Mutating an antibody against a bacterial acylphosphatase

The target was a bacterial acylphosphatase, a small enzyme that hydrolyzes acyl phosphates. The site covered two helical stretches and nearby loops, where charged side chains lay among several leucines.

Target sequence: MDGSTRFLVSGKVQGVCFRAATRDEALRLGLRGHARNLPDGRVEVLAAGDSALIDRLAAWLRHGPPHARVDRVARSPADPGEAGADFSIG

Starting antibody Fv: VH: QVQLVQSGAEVKKPGASVKVSCKAFGYTSTSVYIHWVRQAPGQGLEWVGWIYIKFGKTNYAQKFQGRVTMTRDTSISTAYMELSRLRSDDTAVYYCARQHRYYPSLDIWGQGTMVTVSS VL: DIQMTQSPSSVSASVGDRVTIACRASESIMKLVNWYQQRPGKAPQLLIYAASRLQSGVPSRFSGSGSGTDFTLTINSLQPEDFATYYCQQPYSRPYTFGGGTKLEIK

In silico complex, binder last:
């Protein structure tokens, strides 16, 4: 079952390889979308694909890579058309 | 037809190294994970690790960290697994397998390579 | 490490029987379970992914169910080619462990 979800990740999440680690995990899971730094210090993660895999990514995002500190992961539905064919960093 | 073809059986002595090849046919994308899984005689399946072909990034089970090296040569569509400092309990069939694009399942398997370690 | 415990380790059955194989994860893995069939002397083949989805070309007599920690593979109306060893596997987190296997033998 396919879905599309936007995550807004708060904490010490920029400058700690968070986007690259997210891409690696998303690609391993077979998800498409992106991870982008926002001007307010958060990271936006868009994930499209199998809904169970999106849920697994959500669980991973709560911890992130070793040097990140994740304070909050907010999720909301997203338009699958926002995701390209791959998983990009921006 | 998508297929993974592995190199032939090997007989090695303890302390040696072995390098097994896994050649891909029937697809051209390098955006794929190749996993290695082994099976000792009469035993179950054991995950060794994977390589992401496009970038050569690897991930190994902790048990094999320091003894296994996975590489690839994209010009000939071939992945490799090298296991060093072999012991008798490394005797197993070693499989390569392709991860599906959209789910982390192993949808195509090589035929297996028997590696026998004996003194 | 997430341990995957299969039961039974072996089962004898006749052609036409229904067989259920259990797999338990040591912690929740949501629905991230794959099932593989390995015929004697052959490489494993994917049967089921995402706990319940049939791989292309797999007969409908195979089905899977479960979520969290408890999963089952069911084979309805066994055929001669179904006598094999079956493995569950979790792709949830490294290392991507397999169950110990269930050998299905002809009675």
């Amino acid at each position: 079952m396919d879905g599309s979800t936007r995550f807004l990740v708060s904490g010490k999440v920029q400058g700690v390889c968070f986007r690259a680690a997210t891409r690696d995990e998303a690609l391993r899971l077979g998800l498409r979308g992106h991870a982008r730094n926002l001007p307010d210090g958060r990271v936006e993660v868009l994930a499209a694909g199998d809904s169970a895999l999106i849920d697994r990514l959500a669980a991973w995002l709560r911890h992130g890579p070793p040097h990140a500190r994740v304070d909050r992961v907010a999720r909301s539905p997203a338009d699958p058309g926002e995701a390209g064919a791959d998983f990009s960093i921006g | 037809q998508v297929q993974l073809v592995q190199s032939g059986a090997e007989v090695k002595k303890p302390g040696a190294s072995v390098k097994v090849s896994c050649k891909a046919f029937g697809y051209t994308s390098t955006s794929v994970y190749i996993h290695w899984v082994r099976q000792a005689p009469g035993q179950g399946l054991e995950w060794v690790g994977w390589i992401y072909i496009k970038f050569g990034k690897t991930n190994y089970a902790q048990k094999f960290q320091g003894r296994v090296t996975m590489t690839r040569d994209t010009s000939i569509s071939t992945a490799y697994m090298e296991l060093s400092r072999l012991r008798s309990d490394d005797t197993a069939v070693y499989y390569c397998a392709r991860q599906h694009r959209y789910y982390p399942s192993l949808d195509i398997w090589g035929q297996g390579t028997m590696v026998t370690v004996s003194s | 490490d997430i341990q995957m415990t299969q039961s039974p380790s072996s089962v004898s059955a006749s052609v036409g029987d229904r067989v259920t194989i259990a797999c338990r994860a040591s912690e929740s893995i949501m629905k991230l379970v794959n099932w593989y069939q390995q015929r004697p002397g052959k490489a494993p083949q994917l049967l089921i992914y995402a706990a319940s989805r049939l791989q292309s070309g797999v007969p409908s007599r195979f089905s899977g169910s479960g979520s969290g920690t408890d999963f089952t593979l069911t084979i309805n109306s066994l055929q001669p080619e179904d006598f094999a060893t079956y493995y569950c596997q979790q792709p949830y987190s490294r290392p991507y462990t397999f169950g110990g296997g269930t050998k299905l033998e002809i009675k």

Every structure and outcome described here came from computational prediction, and none was measured. Residues are numbered sequentially along each chain.

In the starting model, heavy-chain Tyr33 and Gln99 hydrogen-bonded to the backbone of target Arg28, while light-chain Pro91, Tyr92 and Tyr96 made further hydrogen bonds to that arginine. Heavy-chain Tyr103 and Pro104 joined light-chain Leu32 around target Leu53. Salt bridges linked heavy-chain Lys57 to target Asp24 and light-chain Arg53 to target Asp50.

The first design, heavy-chain W50L+Q99M+Y102I, was strongly disfavored by the calculation relative to the start and had no reliable pose. Trp50 and Tyr102 had only grazed the target, whereas Gln99 had made a hydrogen bond that methionine's side chain could not replace. That loss was a plausible cause, though the three mutations were not separated.

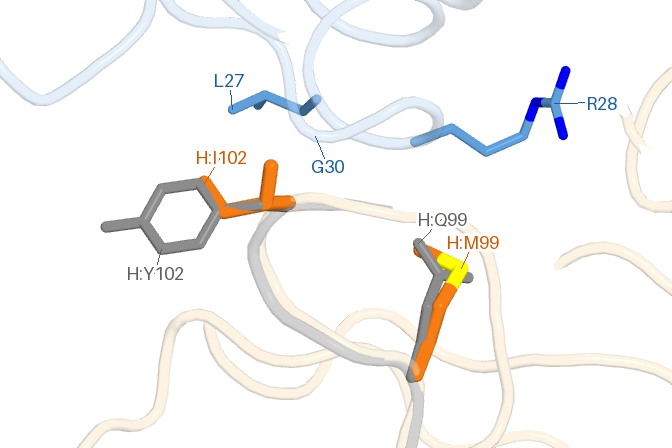
Heavy-chain Y102I and Q99M overlaid on the earlier pose near target Leu27, Arg28 and Gly30, with old side chains gray, new ones orange and target residues blue. Here and below, any dashes link polar atoms that lie close in one sampled model; the discussion ignores those that don't recur across predictions.

Heavy-chain Y33F+D107A was favored and became the current lead. Phe33 gave up the tyrosine's hydrogen bond but still rested against target Leu27 and Arg28, suggesting that the ring was enough. Position 107 made no lasting contact in either form. Elsewhere, heavy-chain Tyr52 settled against target Leu27 and heavy-chain Phe55 against target Arg23, while heavy-chain Arg101 lost its hydrogen bond to the backbone of target Ala85. Neither mutation could be credited alone.

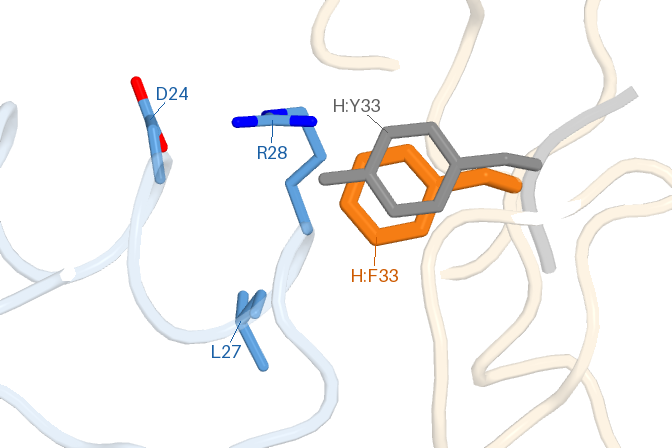
Heavy-chain Y33F beside target Asp24, Leu27 and Arg28.

The calculation strongly disfavored light-chain Y92Q compared with this new lead. Tyr92 had hydrogen-bonded through its backbone to target Arg28 and Arg56 and had also lain against Arg56. Glutamine has the same backbone, yet the antibody could not be placed with confidence, so the broad aromatic side chain probably mattered too.

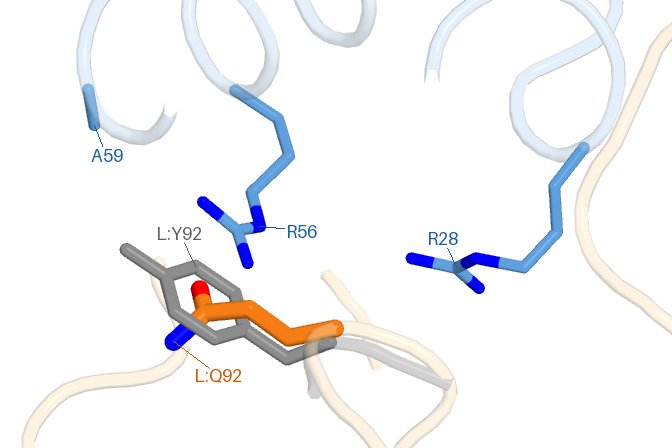
Light-chain Y92Q overlaid on the earlier pose near target Arg28, Arg56 and Ala59.

Heavy-chain K54H+P104Y with light-chain Y96I was also heavily disfavored. In the current lead, heavy-chain Lys54 formed a salt bridge with target Asp86, heavy-chain Pro104 sat against target Leu29 and Leu53, and light-chain Tyr96 offered target Arg28 both packing and a hydrogen bond. With all three changed, no dependable complex emerged, and the blame could not be divided.

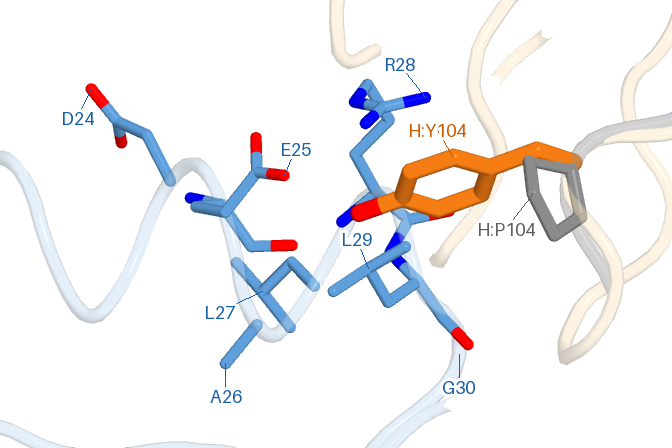
Heavy-chain P104Y overlaid on the earlier pose beside target Asp24 through Gly30.

Combining heavy-chain F33Y+Y52F with light-chain S93L gave a strongly disfavored design with an uncertain pose. Both heavy-chain rings had touched target Leu27, and the mutations restored a hydroxyl to one while removing it from the other. Light-chain Ser93 had only brushed target Arg56. Since the starting design had accommodated Tyr33, the other two mutations seemed likelier causes.

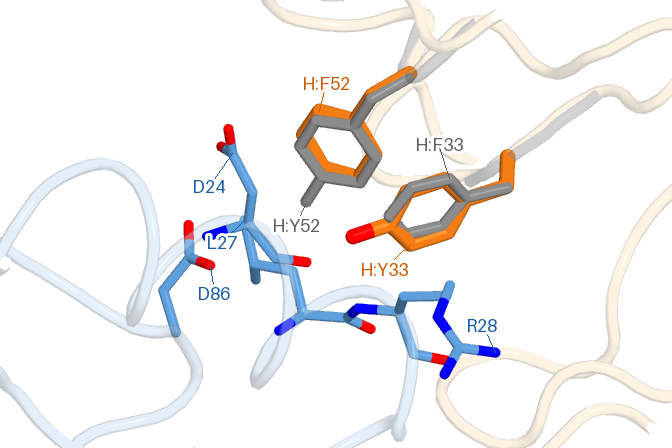
Heavy-chain F33Y and Y52F overlaid on the earlier pose near target Asp24, Leu27, Arg28 and Asp86.

The calculation was essentially indifferent to heavy-chain Y103F, which was not kept. Phenylalanine, in the third heavy-chain binding loop, leaned on target Leu53 just as tyrosine had. The hydroxyl apparently added little to this hydrophobic contact.

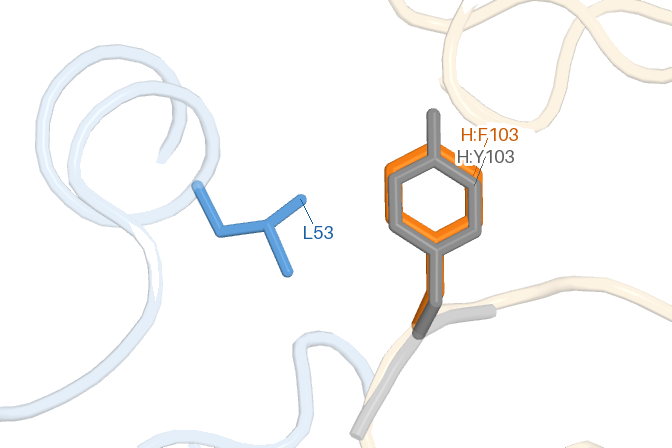
Heavy-chain Y103F beside target Leu53.

On its own, heavy-chain P104Y was strongly disfavored. Proline's compact ring had fitted against target Leu29 and Leu53, and with tyrosine no convincing pose remained. The larger ring may have crowded those leucines, or the loop may have needed proline's rigidity. This mutation could have been enough to sink the earlier design that contained it.

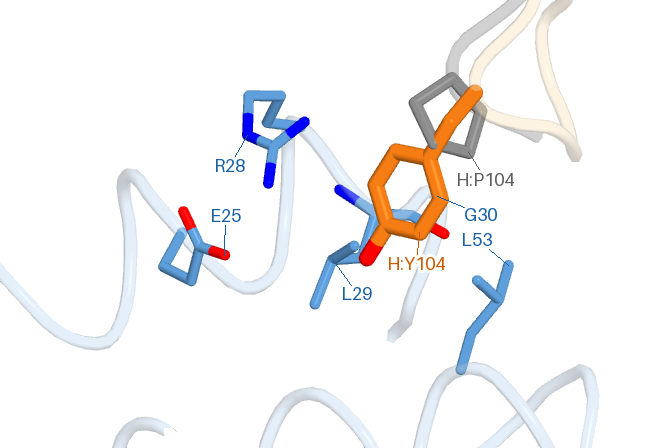
Heavy-chain P104Y overlaid on the earlier pose near target Arg28, Leu29 and Leu53.

Light-chain S93R was likewise disfavored by a wide margin, leaving the antibody's position unresolved. Serine had made only glancing contact with target Arg56. Limited room would fit both this result and the earlier design with leucine here, and arginine might also have been repelled by the target's positive charge.

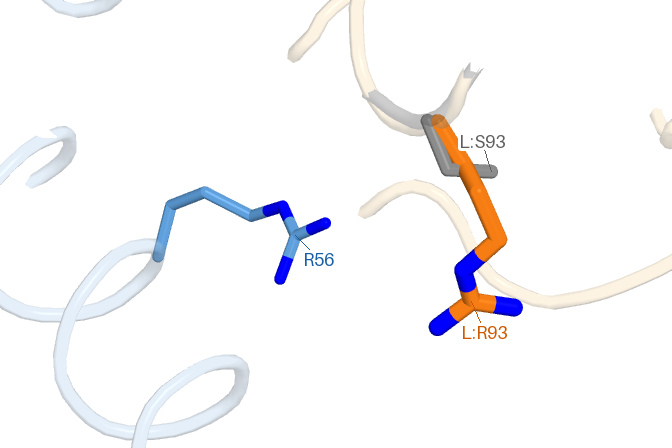
Light-chain S93R overlaid on the earlier pose beside target Arg56.

The calculation sharply disfavored heavy-chain Y102F with light-chain M30R+R94P and gave no trustworthy pose. Of the three original residues, only light-chain Met30 had made substantial contact, lying against target Asp55 and Arg56. Arginine there may have disturbed that packing, although proline at light-chain position 94 could equally have distorted its loop.

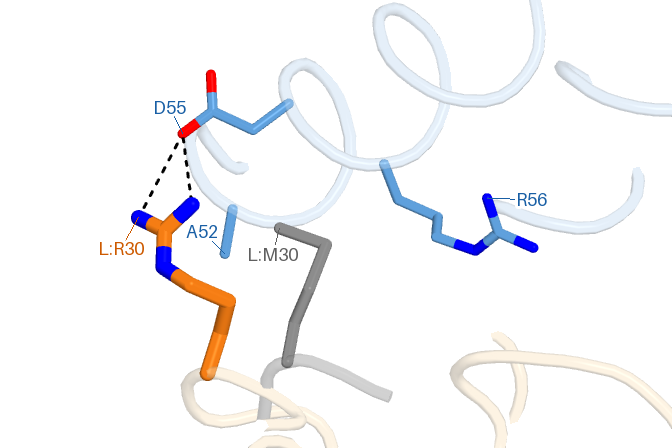
Light-chain M30R near target Ala52, Asp55 and Arg56.

Heavy-chain Y52L came out about level with the current lead and was not adopted. Tyrosine had rested on target Leu27, whereas leucine only skimmed Leu27 and Asp24. Heavy-chain Lys57 also came close to the like charge of target Arg23. The aromatic contact at position 52 therefore appeared dispensable, at least with leucine in its place.

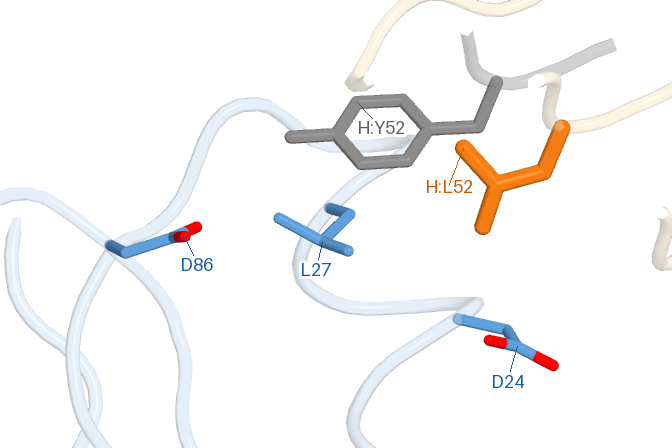
Heavy-chain Y52L near target Asp24, Leu27 and Asp86.

Pairing heavy-chain P104W with light-chain M30R was strongly disfavored, and no clear pose resulted. Tryptophan put a bulky side chain where proline had met target Leu29 and Leu53, while arginine again replaced the methionine beside target Asp55 and Arg56. The result echoed P104Y, so it did not establish whether M30R was harmful by itself.

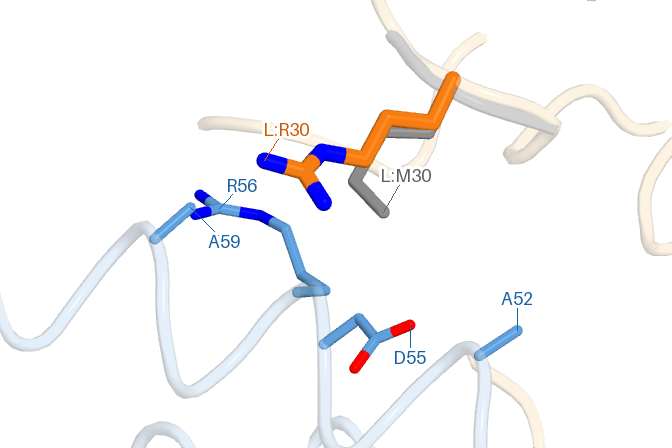
Light-chain M30R overlaid on the earlier pose near target Ala52, Asp55 and Arg56.

Light-chain L32D was heavily disfavored by the calculation. Leu32 had nestled against target Leu53 and Arg56, and the aspartate version could not be positioned reliably. An acid might seem a natural partner for that arginine, but losing hydrophobic packing and placing a charge beside Leu53 probably cost more than any pairing could return.

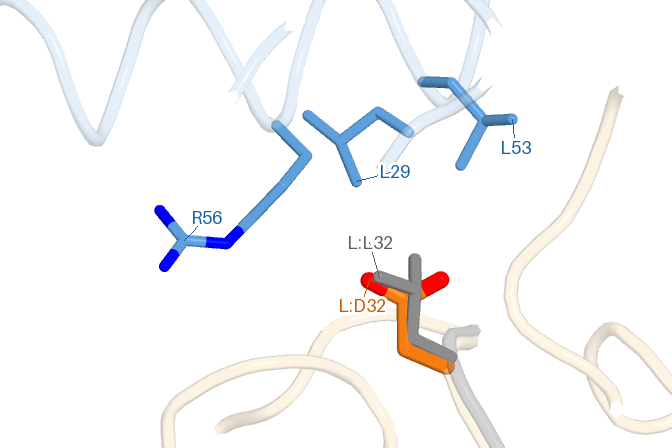
Light-chain L32D overlaid on the earlier pose near target Leu29, Leu53 and Arg56.

Heavy-chain Q99S was strongly disfavored as well, with no secure pose. Serine can form hydrogen bonds, but it was probably too short to reach the backbone of target Arg28 as glutamine had. Together with the earlier design containing methionine, this suggested a need for both length and a polar tip.

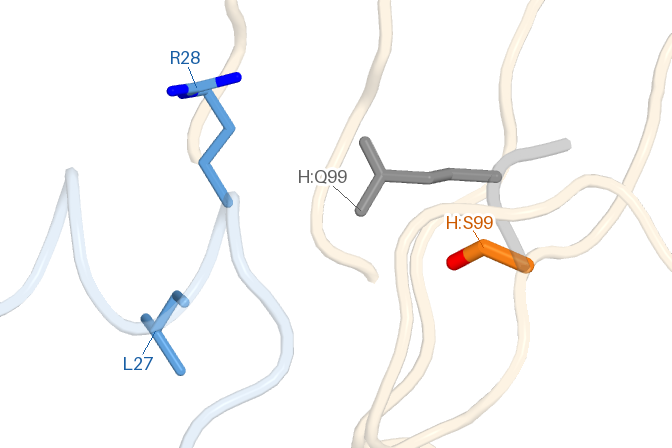
Heavy-chain Q99S beside target Leu27 and Arg28.

The calculation favored heavy-chain S31A+S105T with light-chain V33L, and all three mutations passed into the current lead. None of these positions held a steady contact with the target before or after. Heavy-chain Arg101 regained its hydrogen bond to the backbone of target Ala85, although heavy-chain Lys57 moved near the positive charge of target Arg23. The mutations may have adjusted the loops indirectly, but their separate contributions were unknown.

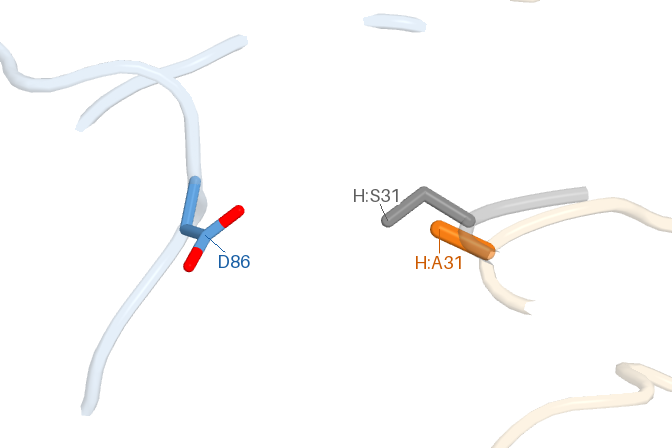
Heavy-chain S31A with target Asp86.

Against that lead, heavy-chain Y52S+K57H+R101K was strongly disfavored. Ser52 lost the contact with target Leu27. His57 still touched target Asp24, but a hydrogen bond replaced the salt bridge. Lys101 merely grazed target Gly30 and no longer bonded to Ala85. Relief of the like-charge pairing with target Arg23 and new packing of heavy-chain Gln99 against target Arg28 evidently did not compensate.

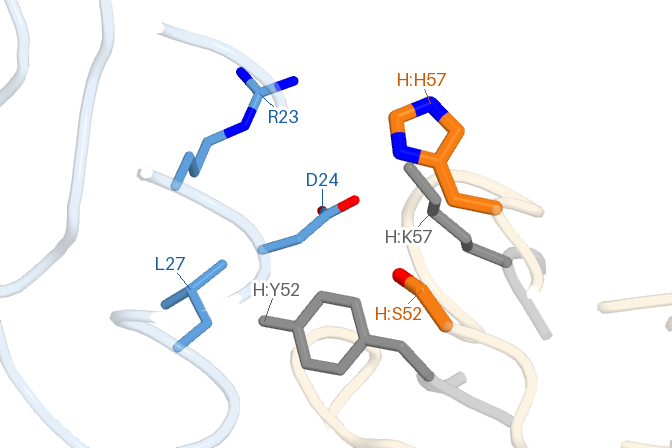
Heavy-chain K57H and Y52S near target Arg23, Asp24 and Leu27.

Light-chain P95S was favored by the calculation and was carried forward. Neither proline nor serine made a lasting target contact, but two neighbors gained one. Light-chain Ser93 now hydrogen-bonded through its backbone to target Arg28, and light-chain Arg94 lay against the same residue. Removing proline's constraint may have let the loop wrap more closely around that arginine.

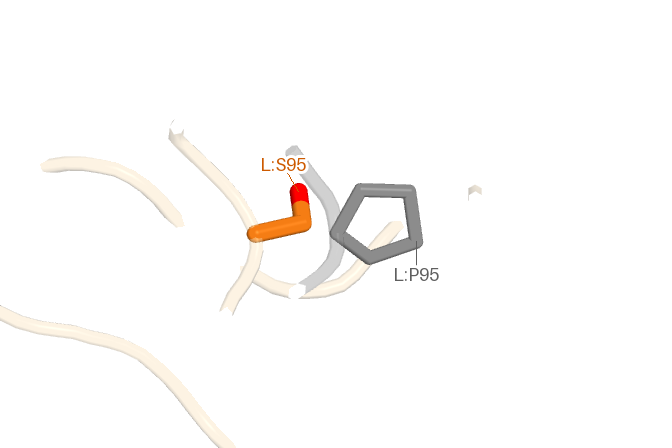
Light-chain P95S, with no target residue close enough to be drawn.

Heavy-chain W50F+R101P+P104G was disfavored by a large margin. Phe50 gained packing against target Arg28, and heavy-chain Tyr103 gained a hydrogen bond to target Asp50. However, Pro101 lost the bond to target Ala85, Gly104 lost contact with target Leu29 and Leu53, and the charge of light-chain Arg94 came close to target Arg28. The result again fitted a preference for proline at position 104, without isolating it.

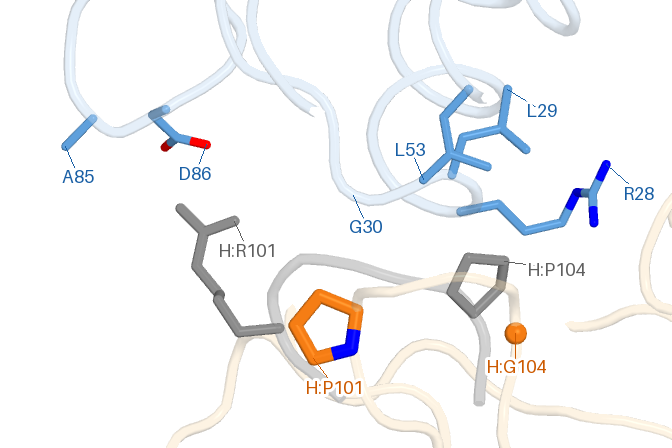
Heavy-chain R101P and P104G near target Arg28, Leu29, Leu53 and Ala85.

Heavy-chain H100N+Y102F+T105S was neither favored nor disfavored to any real degree, so the current lead stood. Positions 100 and 105 still had no steady target contact, and Phe102 brushed target Leu29, Gly30 and Leu53 as tyrosine had. Heavy-chain Tyr103 lost its packing against target Asp50 with no apparent net cost.

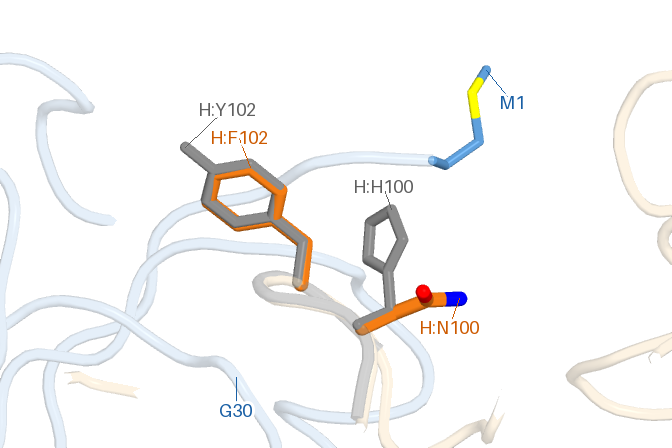
Heavy-chain Y102F and H100N with target Met1 and Gly30.

The best design overall carried heavy-chain S31A+Y33F+S105T+D107A and light-chain V33L+P95S. The calculation strongly favored it over the start and predicted its interface with confidence.

Final sequence: VH: QVQLVQSGAEVKKPGASVKVSCKAFGYTSTAVFIHWVRQAPGQGLEWVGWIYIKFGKTNYAQKFQGRVTMTRDTSISTAYMELSRLRSDDTAVYYCARQHRYYPTLAIWGQGTMVTVSS VL: DIQMTQSPSSVSASVGDRVTIACRASESIMKLLNWYQQRPGKAPQLLIYAASRLQSGVPSRFSGSGSGTDFTLTINSLQPEDFATYYCQQPYSRSYTFGGGTKLEIK

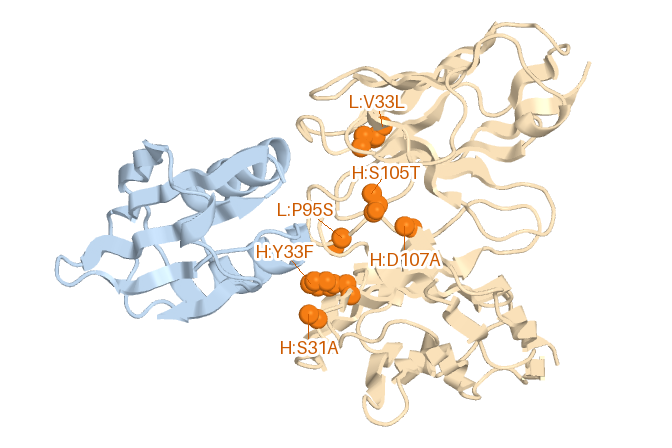
The whole final complex, with the target pale blue, the antibody pale orange and side chains that differ from the start as orange spheres.

The predictions favored a binder that surrounded target Arg28. That meant a long polar side chain, heavy-chain Gln99, reaching its backbone, rings at heavy-chain position 33 and light-chain position 96 lying against it, and backbone hydrogen bonds from light-chain residues 91 to 93. The target's Leu29 and Leu53 patch suited compact heavy-chain Pro104, hydrophobic light-chain Leu32 and either tyrosine or phenylalanine at heavy-chain position 103. Light-chain Tyr92 and Met30 covered target Arg56. Around this core, the best design kept positive residues opposite target Asp24 and Asp50, along with heavy-chain Arg101 at target Ala85.

The single mutations to avoid, by these predictions, were those that added bulk at heavy-chain Pro104, shortened heavy-chain Gln99, put an acid at light-chain Leu32, removed the ring of light-chain Tyr92 or placed arginine at light-chain Ser93. The favored designs preserved those residues and mostly changed positions with no steady target contact of their own, which probably helped the binding loops settle against the site.